Reading an antibody interface with Cag4, replacement by replacement

The most distinctive residue of this site is an aspartate on one of the target's strands, which the starting antibody surrounds with arginine, lysine, tryptophan and glutamate. The target is Cag pathogenicity island protein Cag4 from an unclassified Exiguobacterium, possibly just one domain of it, and the binder is an Fv. All structures and outcomes here are model predictions, not experimental measurements.

Target sequence: MPLTSLNQYIAATNTHEFEKVLPHLDSSFSHIFNGQLRDQMDEIKAYFTSNWKAIQDEDYSVRDVQYTYVDTNETVLLVIYTYHFKGIQNGQLIEGQGKATNIYRKNDLTKKWVLLHEHLSKS

Starting binder: VH: EVQLVESGGGLVQPGGSLRLSCAASGFTFSHYYIHWVRQAPGKGLEWVAYIRAKWGETSYADSVKGRFTISADTSKNTAYLQMNSLRAEDTAVYYCARDLFPYTFDFDLAYWGQGTLVTVSS VL: DIQMTQSPSSLSASVGDRVTITCRASQSIYGGLAWYQQKPGKAPKLLIYSANSLQSGVPSRFSGSRSGTDFTLTISSLQPEDFATYYCQQSRSTPLTFGQGTKVEIK

Co-folded model of the target and the binder:
């Protein structure tokens, strides 16, 4: 169920604990935000944990979710959505939004959908 | 188990006020959108308002804006609908409902209470 | 505001029939559409979310599809317990809006 996998990933990110996010990521996972590509897991962990330190109590949500299978065997999924966040930075409520592109792949061994790629484009 | 229980419905005169309650259990109350949806006798469904207690996010239908106020008490896991300046057309069964997912804004109302009847009549 | 035009307003069908209910949005909502079943005296029950995703506990004879701004709820083999009123709802933006409903009567 593609939407369940997205929701589980988003819920995991809202724990602000990278060990809870990691099971949702493929071993080859790569991430782009603000034009910066990160394709090493320690860099990705550093990005997430640094973000949660900079934005306290971050509340990340998604809307306008669209998805399509990009292969005939329905094992690779393109997901596009609008992301929103709110949180506290320097004692002040901040918020923002942007567009996200996720690529999910069905893991051959576990049969679970895992995130291969995430591109975030701030609006 | 997710549960929503409405209360506070009754008979009220036009121009009067009434407060509905939606007592919630079985989930992290502040993170989910709680909606009020009403259904006039023999009519369809009409969305009224929502609240998400985290950050105090609210929204109202135009038909109730300025007259109804949605609020929440997270210590009691309860949402409230304060209805003022009631009109005959506000007569309906009022349901509270919770979204399916806490972090997706596609407002899919997966869990519903039993409803409480509000009758506005002289 | 996004208007949802649902059709038909009512229909009668026999047990075992394939039933189709349609809903049109007045503007693009992508896949942001839910379907509900409501029996007399009861709260609505979510059947389908995101146009074609079956809610947990809903029988597989229910399915949803989308073509542009046109949405379809299908009951592949109508059962006696499917007597109810069905509503579509756009789920993308406030004010959330419902179709006027389709009453399904079992012959």
């Amino acid at each position: 169920m593609p939407l369940t996998s997205l929701n589980q990933y988003i819920a995991a990110t809202n724990t602000h604990e990278f060990e809870k996010v990691l099971p949702h990521l493929d071993s080859s996972f790569s991430h782009i935000f603000n034009g910066q590509l990160r394709d090493q897991m320690d860099e990705i962990k550093a990005y997430f944990t640094s973000n949660w330190k900079a934005i306290q109590d971050e509340d990340y949500s998604v809307r306008d979710v669209q998805y399509t299978y990009v292969d005939t065997n329905e094992t690779v999924l393109l997901v596009i959505y609008t992301y929103h966040f709110k949180g506290i930075q320097n004692g002040q409520l901040i918020e923002g939004q942007g567009k996200a592109t996720n690529i999910y792949r069905k893991n051959d061994l576990t049969k679970k959908w895992v995130l291969l790629h995430e591109h975030l484009s701030k609006s | 188990e997710v549960q929503l229980v409405e209360s506070g419905g009754g008979l009220v005169q036009p121009g009067g006020s009434l407060r509905l309650s939606c007592a919630a259990s079985g989930f992290t109350f502040s993170h989910y959108y709680i909606h009020w949806v009403r259904q006039a006798p023999g009519k369809g469904l009409e969305w009224v308002a929502y609240i998400r207690a985290k950050w105090g996010e609210t929204s109202y239908a135009d038909s109730v804006k300025g007259r109804f106020t949605i609020s929440a008490d997270t210590s009691k896991n309860t949402a409230y609908l304060q209805m003022n300046s009631l009109r005959a057309e506000d007569t309906a069964v009022y349901y509270c409902a919770r979204d399916l997912f806490p972090y997706t804004f596609d407002f899919d109302l997966a869990y519903w209470g039993q409803g409480t009847l509000v009758t506005v009549s002289s | 505001d996004i208007q949802m035009t649902q059709s038909p307003s009512s229909l009668s069908a026999s047990v075992g029939d394939r039933v189709t209910i349609t809903c049109r949005a007045s503007q693009s909502i992508y896949g942001g559409l839910a379907w509900y079943q409501q029996k007399p005296g009861k709260a609505p029950k979510l059947l389908i979310y995101s146009a074609n995703s079956l809610q947990s506990g809903v029988p597989s004879r229910f399915s949803g599809s989308r073509s542009g701004t046109d949405f379809t709820l299908t009951i592949s083999s109508l059962q006696p317990e499917d007597f109810a009123t069905y509503y579509c709802q756009q789920s993308r933006s406030t004010p959330l809006t419902f179709g006027q409903g389709t009453k399904v009567e079992i012959k």

Numbering runs sequentially along each chain. Binder residues are marked heavy or light, and the others belong to the target. That aspartate is Asp59, and the site extends along its strand to Tyr67, across a helix spanning Leu3 to Asn14, and onto the strands carrying Lys86 and Leu93. Each round is compared with the reference, the best design so far.

Round 1 is heavy Arg52Leu + heavy Tyr103Asn. The arginine, in CDR-H2, forms a salt bridge with target Asp59. The tyrosine, in CDR-H3, lies against Ile10, Ala11, Asn14 and Ser61, and its backbone pairs with that of Val62. Should this pair be adopted, the target is predicted to be held far more weakly. No reliable binding arrangement emerges. A charge and a broad ring disappear together, so either loss could be responsible.

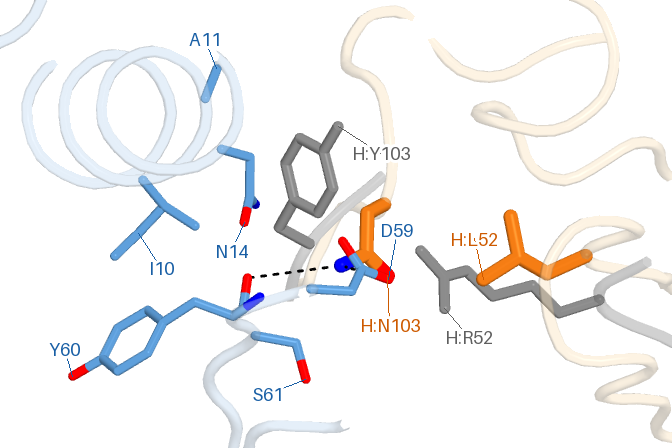
Heavy Arg52Leu + heavy Tyr103Asn near target Ile10, Asn14 and Asp59, with old side chains gray, new ones orange and target residues blue. Here and below, any dashes link polar atoms that lie close in one sampled model; the text goes by what most predictions agree on, which may be fewer bonds.

Round 2 is heavy Pro102Tyr + light Asn52Phe. The proline only grazes target Asn7, while the asparagine, in CDR-L2, hydrogen-bonds to Tyr67. Against the reference, this pair likely loses heavily on binding. Again the complex cannot be placed with confidence. Proline may help shape CDR-H3, and phenylalanine cannot supply asparagine's hydrogen bond, but the effects are inseparable here.

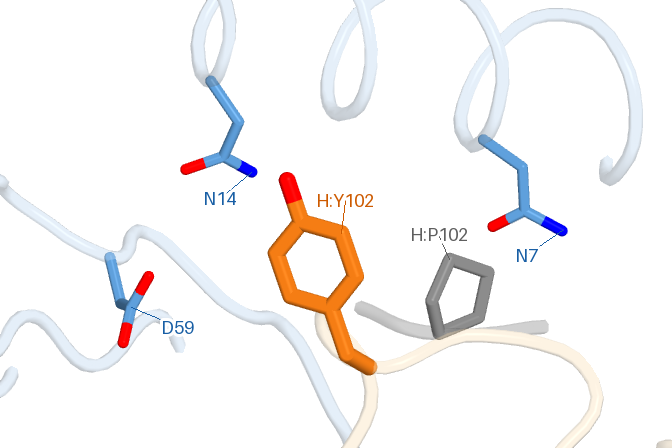
Heavy Pro102Tyr with target Asn7, Asn14 and Asp59.

Round 3 is heavy Tyr103Ser alone, replacing the ring that rests on the target's helix and Ser61. For this variant, we'd expect binding to be much weaker than the reference's. There is no trustworthy structure to inspect. Serine keeps a hydroxyl and could still make the backbone bond, so the missing ring is the likely problem.

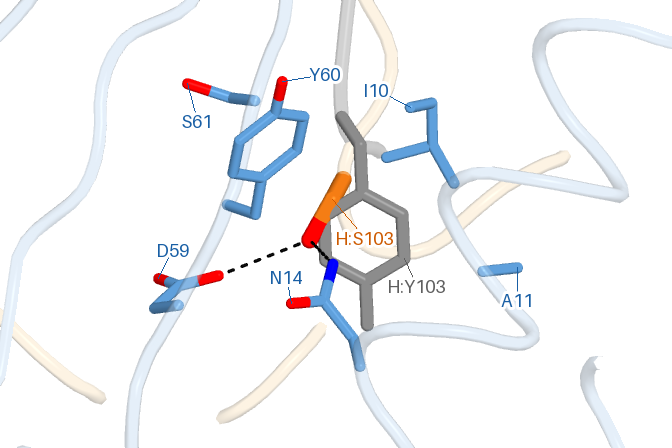
Heavy Tyr103Ser with target Ile10, Ala11, Asn14 and Ser61.

Round 4 is light Ser50Gln, at a CDR-L2 serine that hardly reaches target Leu3. The binder with this replacement is predicted to bind more avidly than the reference. Glutamine settles against Leu3, probably because its longer side chain spans a gap that serine leaves open. This becomes the reference.

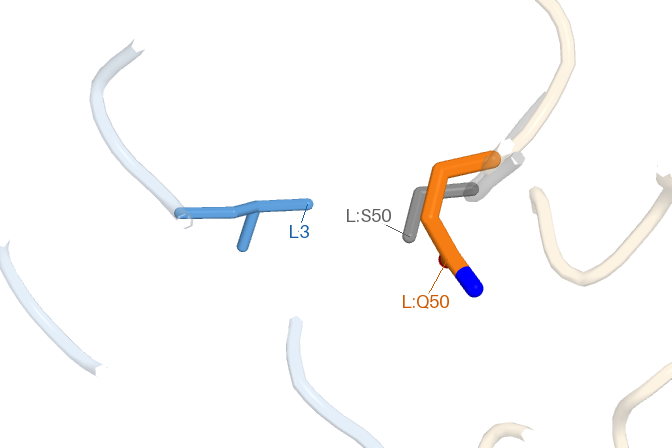
Light Ser50Gln with target Leu3.

Round 5 is heavy Arg52Lys + heavy Thr104Ser. The arginine pairs with target Asp59, and the threonine brushes Asn7 and Val62. The modelled interaction loses strength against the reference. Lysine keeps the salt bridge and serine still skims Val62. Heavy Lys54 and heavy Asp106 gain hydrogen bonds to the target backbone, but heavy Trp55 loses its bond to Asp59. Arginine may organize that cluster better, though neither replacement is isolated.

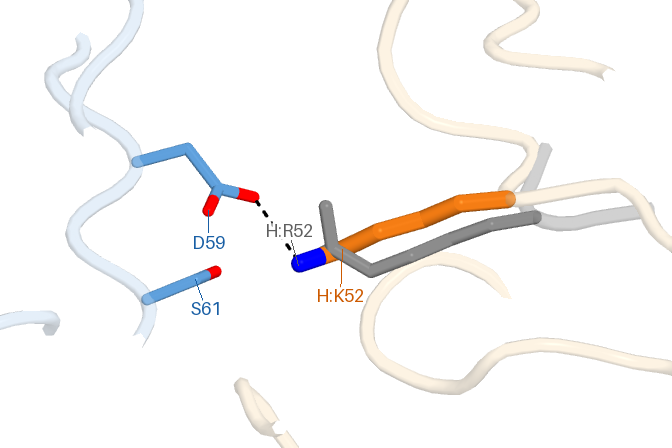
Heavy Arg52Lys with target Asp59 and Ser61.

Round 6 is heavy Phe101His, changing a CDR-H3 ring that leans on target Asn7. Should it be adopted, we predict a far weaker hold on the target. Histidine makes only glancing contact with Asn7, and gains elsewhere, including a salt bridge from heavy Lys54 to Asp59, do not compensate. A smaller, more polar ring seems to cover this part of the helix poorly.

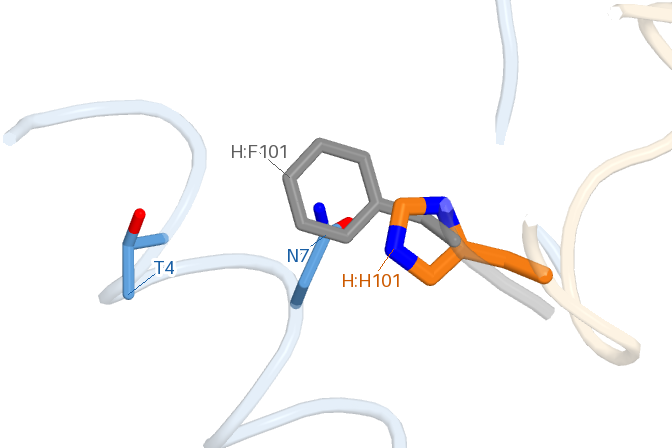
Heavy Phe101His with target Thr4 and Asn7.

Round 7 is heavy Phe101Leu, at the same position over target Asn7. Against the reference, it likely ties on predicted binding. Leucine contacts both Leu3 and Asn7, and heavy Thr104 gains a hydrogen bond to Asn7. Taken with histidine, this suggests that hydrophobic bulk matters more here than aromaticity. The reference keeps phenylalanine.

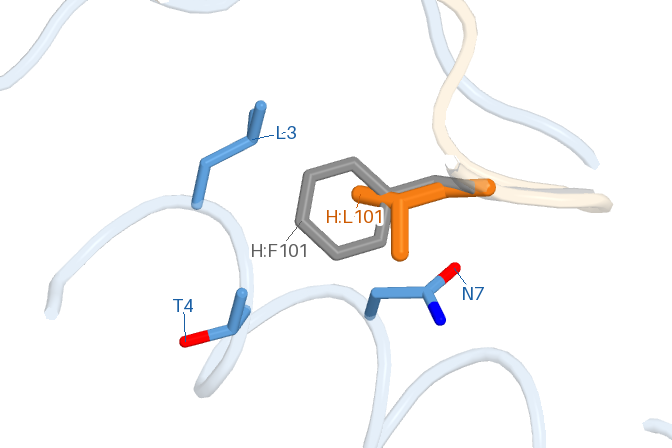
Heavy Phe101Leu with target Leu3, Thr4 and Asn7.

Round 8 is light Arg92Tyr. This CDR-L3 arginine lies along target Asp64 and forms a salt bridge with it. For the tyrosine variant, we'd expect weaker binding than the reference's. A neutral hydrogen bond to Asp64 replaces the salt bridge, and heavy Tyr103 loses touch with Ser61. The acidic loop residue probably prefers a positive partner.

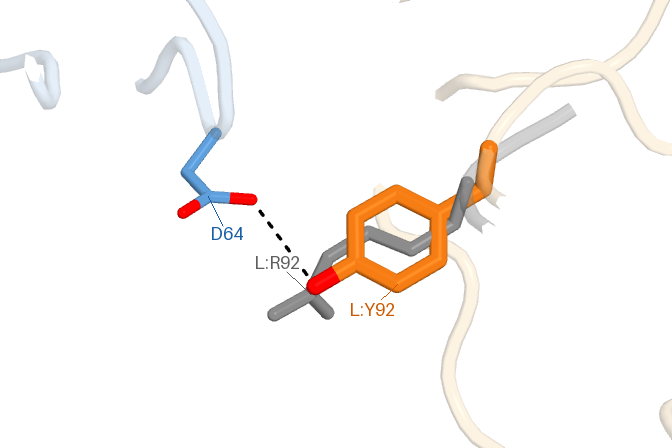
Light Arg92Tyr with target Asp64.

Round 9 is heavy Tyr103Trp + light Gln50Tyr. The tyrosine covers target Ile10, Ala11, Asn14 and Ser61, and the glutamine touches Leu3. The binder with both is predicted to bind about as avidly as the reference. Tryptophan preserves the old contacts and adds a hydrogen bond to Asp59. Light Tyr50 meets Leu3 and Tyr67 and bonds to the Val65 backbone. Both rings appear to fit, but the extra contacts bring no net gain, and neither is kept.

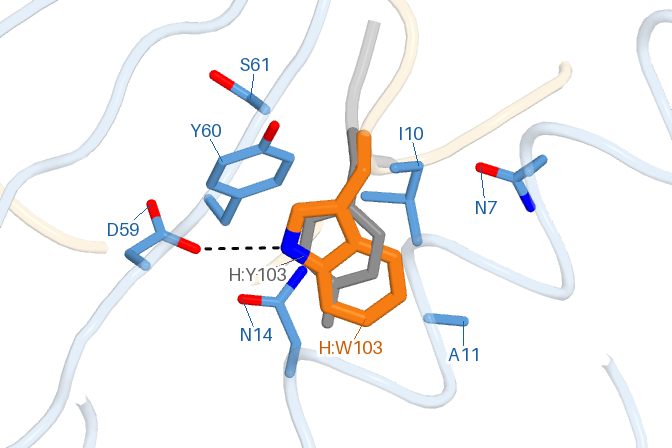
Heavy Tyr103Trp with target Ile10, Ala11, Asn14, Asp59 and Ser61.

Round 10 is heavy Lys54Thr + heavy Tyr103Arg. The lysine forms a salt bridge with target Asp57 and rests against Asp59, while the tyrosine sits on the helix. The computed interaction loses a great deal of strength against the reference. Threonine still touches Asp59 but gives up the Asp57 bridge. Arginine pairs with Asp59 and retains Asn14, yet leaves Ile10 and Ala11. The binder shifts, and the backbone bonding from heavy Tyr103's position and heavy Phe105 to Val62 disappears. New polar contacts, including some to Arg63, apparently cannot cover these losses.

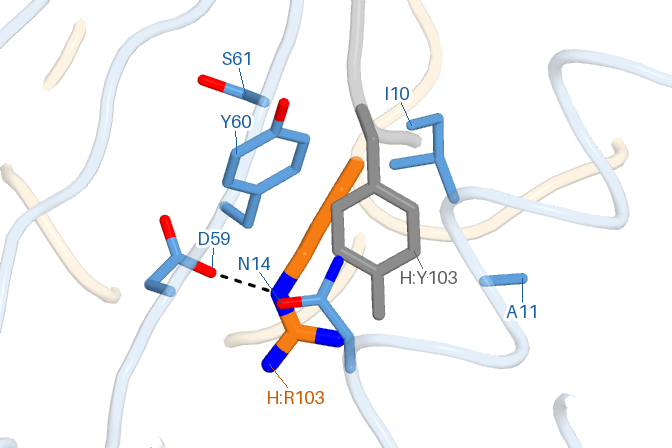
Heavy Tyr103Arg with target Ile10, Ala11, Asn14 and Asp59.

Round 11 is heavy Tyr103Arg by itself, replacing the ring on the target helix while leaving heavy Lys54 intact. Should it be adopted, the predicted grip on the target is far weaker. No dependable arrangement is found. This replacement is thus enough for a large loss, suggesting that a long, charged side chain cannot stand in for an aromatic face.

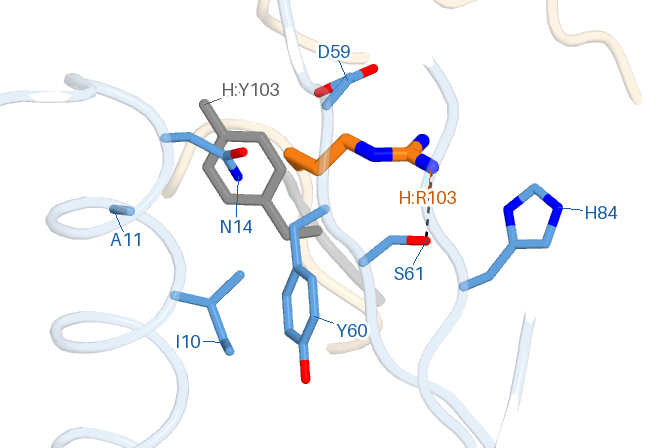
Heavy Tyr103Arg with target Ile10, Ala11, Asn14, Asp59 and His84.

Round 12 is heavy Glu57Ser + light Arg92Lys. The glutamate sits near the like charge of target Asp59, and the arginine pairs with Asp64. Against the reference, the pair likely comes out level on predicted binding. Serine just reaches Lys86, and lysine maintains the Asp64 salt bridge, consistent with charge being what matters there. Removing the apparent repulsion brings no visible benefit in this combination, so the reference stands.

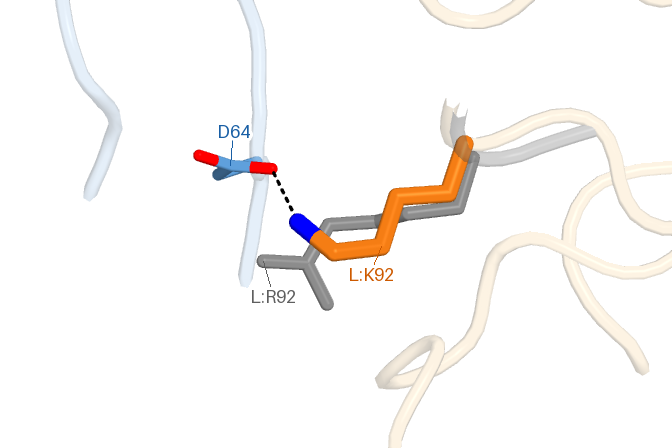
Light Arg92Lys with target Asp64.

Round 13 is heavy Lys54Arg + heavy Glu57Tyr. The lysine bridges to target Asp57, and the glutamate neighbors Asp59. For this variant, we'd expect binding to fall below the reference's. Arginine forms salt bridges with Asp57 and Asp59 and bonds to the Asp57 and Glu58 backbone, while tyrosine lies against Lys86. Heavy Trp55 loses its Asp59 hydrogen bond, as in round 5, and heavy Tyr103 leaves Ser61. With so much gained, the contacts don't readily explain the decline.

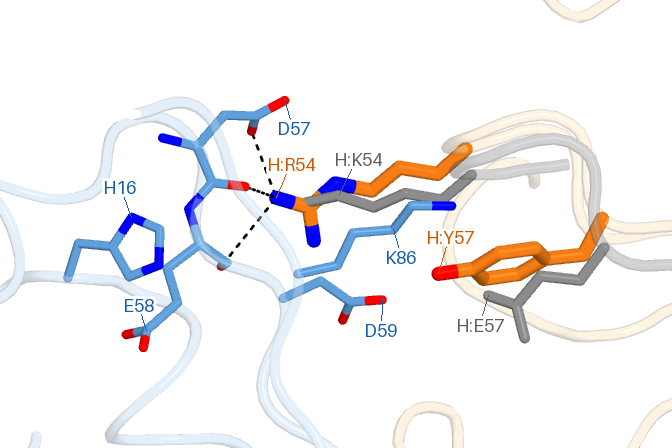
Heavy Lys54Arg + heavy Glu57Tyr with target Asp57, Glu58, Asp59 and Lys86.

Round 14 is heavy Trp55Tyr + light Gly31Glu. The tryptophan hydrogen-bonds to target Asp59 and covers Lys86, Gly87, Ile88 and Leu93. The glycine, in CDR-L1, has no consistent target contact. The binder with both is expected to bind more avidly than the reference. Tyrosine bonds to the Asp57 backbone and stays against Asp59, Lys86 and Leu93, while glutamate both touches and hydrogen-bonds to Tyr67.

The binder also shifts. Heavy Glu57 trades its proximity to Asp59 for a salt bridge with Arg63, heavy Thr104 bonds to Asn7, and heavy Phe105 reaches Leu3, although heavy Tyr103 leaves Ile10 and Ser61. The gain may come from this reseating as much as from either side chain. Both replacements enter the reference.

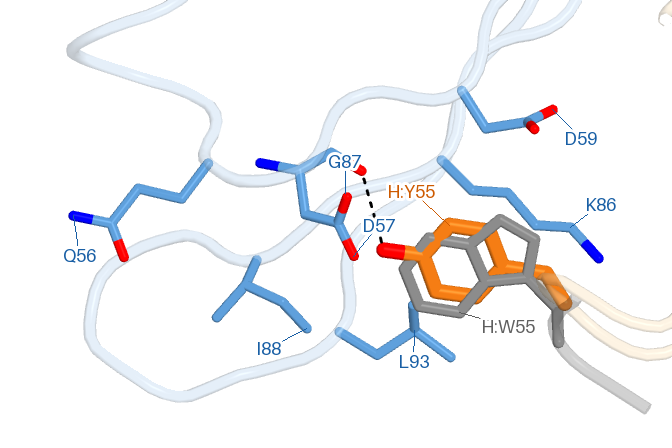
Heavy Trp55Tyr with target Asp57, Asp59, Lys86, Ile88 and Leu93.

Round 15 is heavy Thr104Ser + heavy Asp106Leu. The threonine now hydrogen-bonds to target Asn7, and the aspartate is at the fringe of Leu3. The predicted interaction gains strength over the reference. Heavy Ser104 bonds through its backbone to Arg63, and leucine nestles against Leu3. Heavy Phe107 also meets Arg63, and light Gln50 bonds to Thr4. Exchanging a charge for a hydrocarbon beside Leu3 is a plausible cause, especially as the serine also appears in round 5's weaker pair, but neither is tested alone. Both are carried forward.

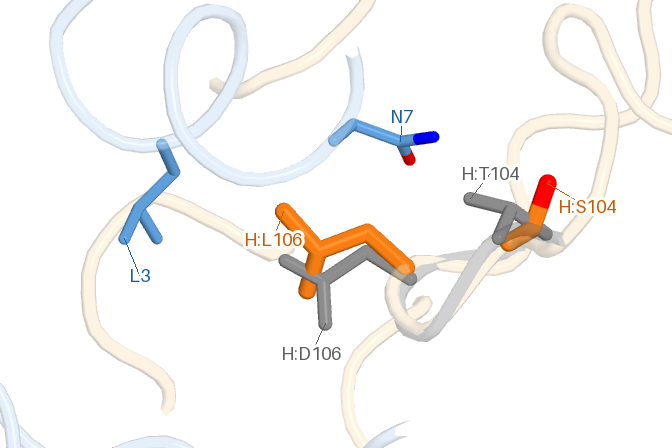
Heavy Thr104Ser + heavy Asp106Leu with target Leu3 and Asn7.

Round 16 is heavy Tyr55His + heavy Tyr103Ala. The first tyrosine bonds to the target's Asp57 backbone and covers Asp59, Lys86, Gly87 and Leu93, and the second rests on Ala11 and Asn14. Should these be adopted, the target is predicted to be held much more loosely. Histidine bonds to Asp59 and Lys86 but leaves Gly87 and Leu93, and alanine merely skims Ile10, Asn14 and Tyr60. Losing the heavy 103 ring fits the earlier pattern, though histidine may contribute.

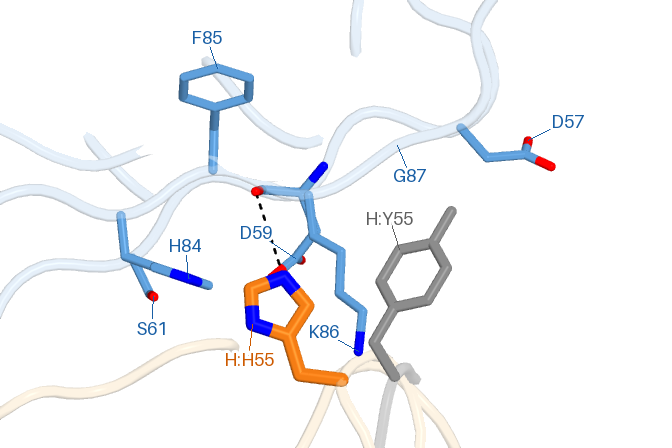
Heavy Tyr55His with target Asp57, Asp59, Lys86 and Gly87.

Round 17 is heavy Ser104Glu, at the residue whose backbone bonds to target Arg63. Against the reference, it likely loses on binding by a wide margin. That bond survives, and heavy Tyr103 adds a backbone bond to Asn7, so the contacts don't explain the loss. One possibility is that a long, charged side chain is costly in a space suited to serine or threonine.

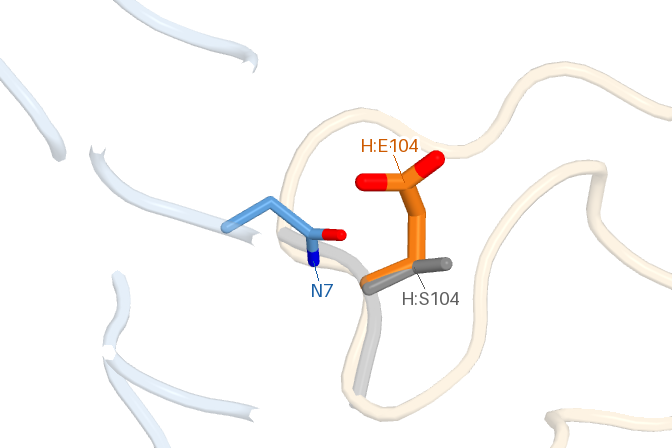
Heavy Ser104Glu with target Asn7.

The best design overall is the round 15 reference, carrying heavy Trp55Tyr + heavy Thr104Ser + heavy Asp106Leu + light Gly31Glu + light Ser50Gln. It is predicted to bind far better than the start, with a confidently modelled interface.

Final binder: VH: EVQLVESGGGLVQPGGSLRLSCAASGFTFSHYYIHWVRQAPGKGLEWVAYIRAKYGETSYADSVKGRFTISADTSKNTAYLQMNSLRAEDTAVYYCARDLFPYSFLFDLAYWGQGTLVTVSS VL: DIQMTQSPSSLSASVGDRVTITCRASQSIYEGLAWYQQKPGKAPKLLIYQANSLQSGVPSRFSGSRSGTDFTLTISSLQPEDFATYYCQQSRSTPLTFGQGTKVEIK

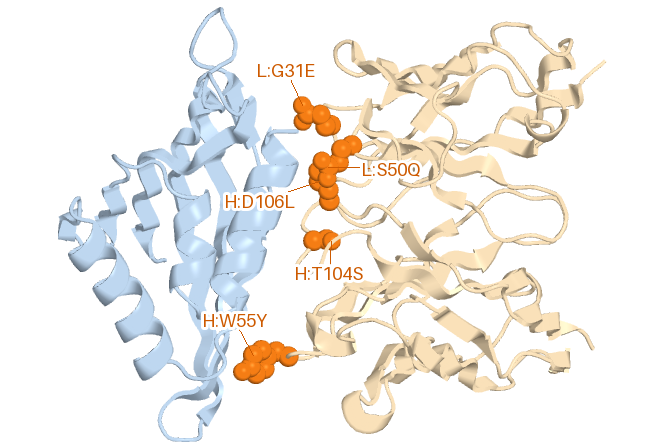
The whole final complex, with the target pale blue, the binder pale orange and side chains that differ from the start as orange spheres.

Along the target's helix, the predictions favor a large aromatic at heavy 103 over Ala11 and Asn14, and phenylalanine or leucine at heavy 101 against Asn7. Target Leu3 is covered by heavy Phe105 and heavy Leu106, with light Gln50 bonding to neighboring Thr4. Between them, heavy 104 is best kept small and uncharged.

On the strands and loops, they favor heavy Arg52 and heavy Lys54 facing target Asp59 and Asp57, with heavy Tyr55 spread over Lys86 and Leu93. Target Arg63 takes polar partners in heavy Tyr33 and heavy Glu57, and Tyr67 accepts light Glu31. Light 92 appears to prefer a positive residue, although in the final model its arginine bonds to the Val65 backbone instead of pairing with Asp64. Several of these preferences rest on paired replacements or on contacts alone.

The predictions argue most clearly against small or charged residues at heavy 103, histidine at heavy 101 and glutamate at heavy 104. They favor preserving the hydrophobic cover on the helix over trading it for extra salt bridges.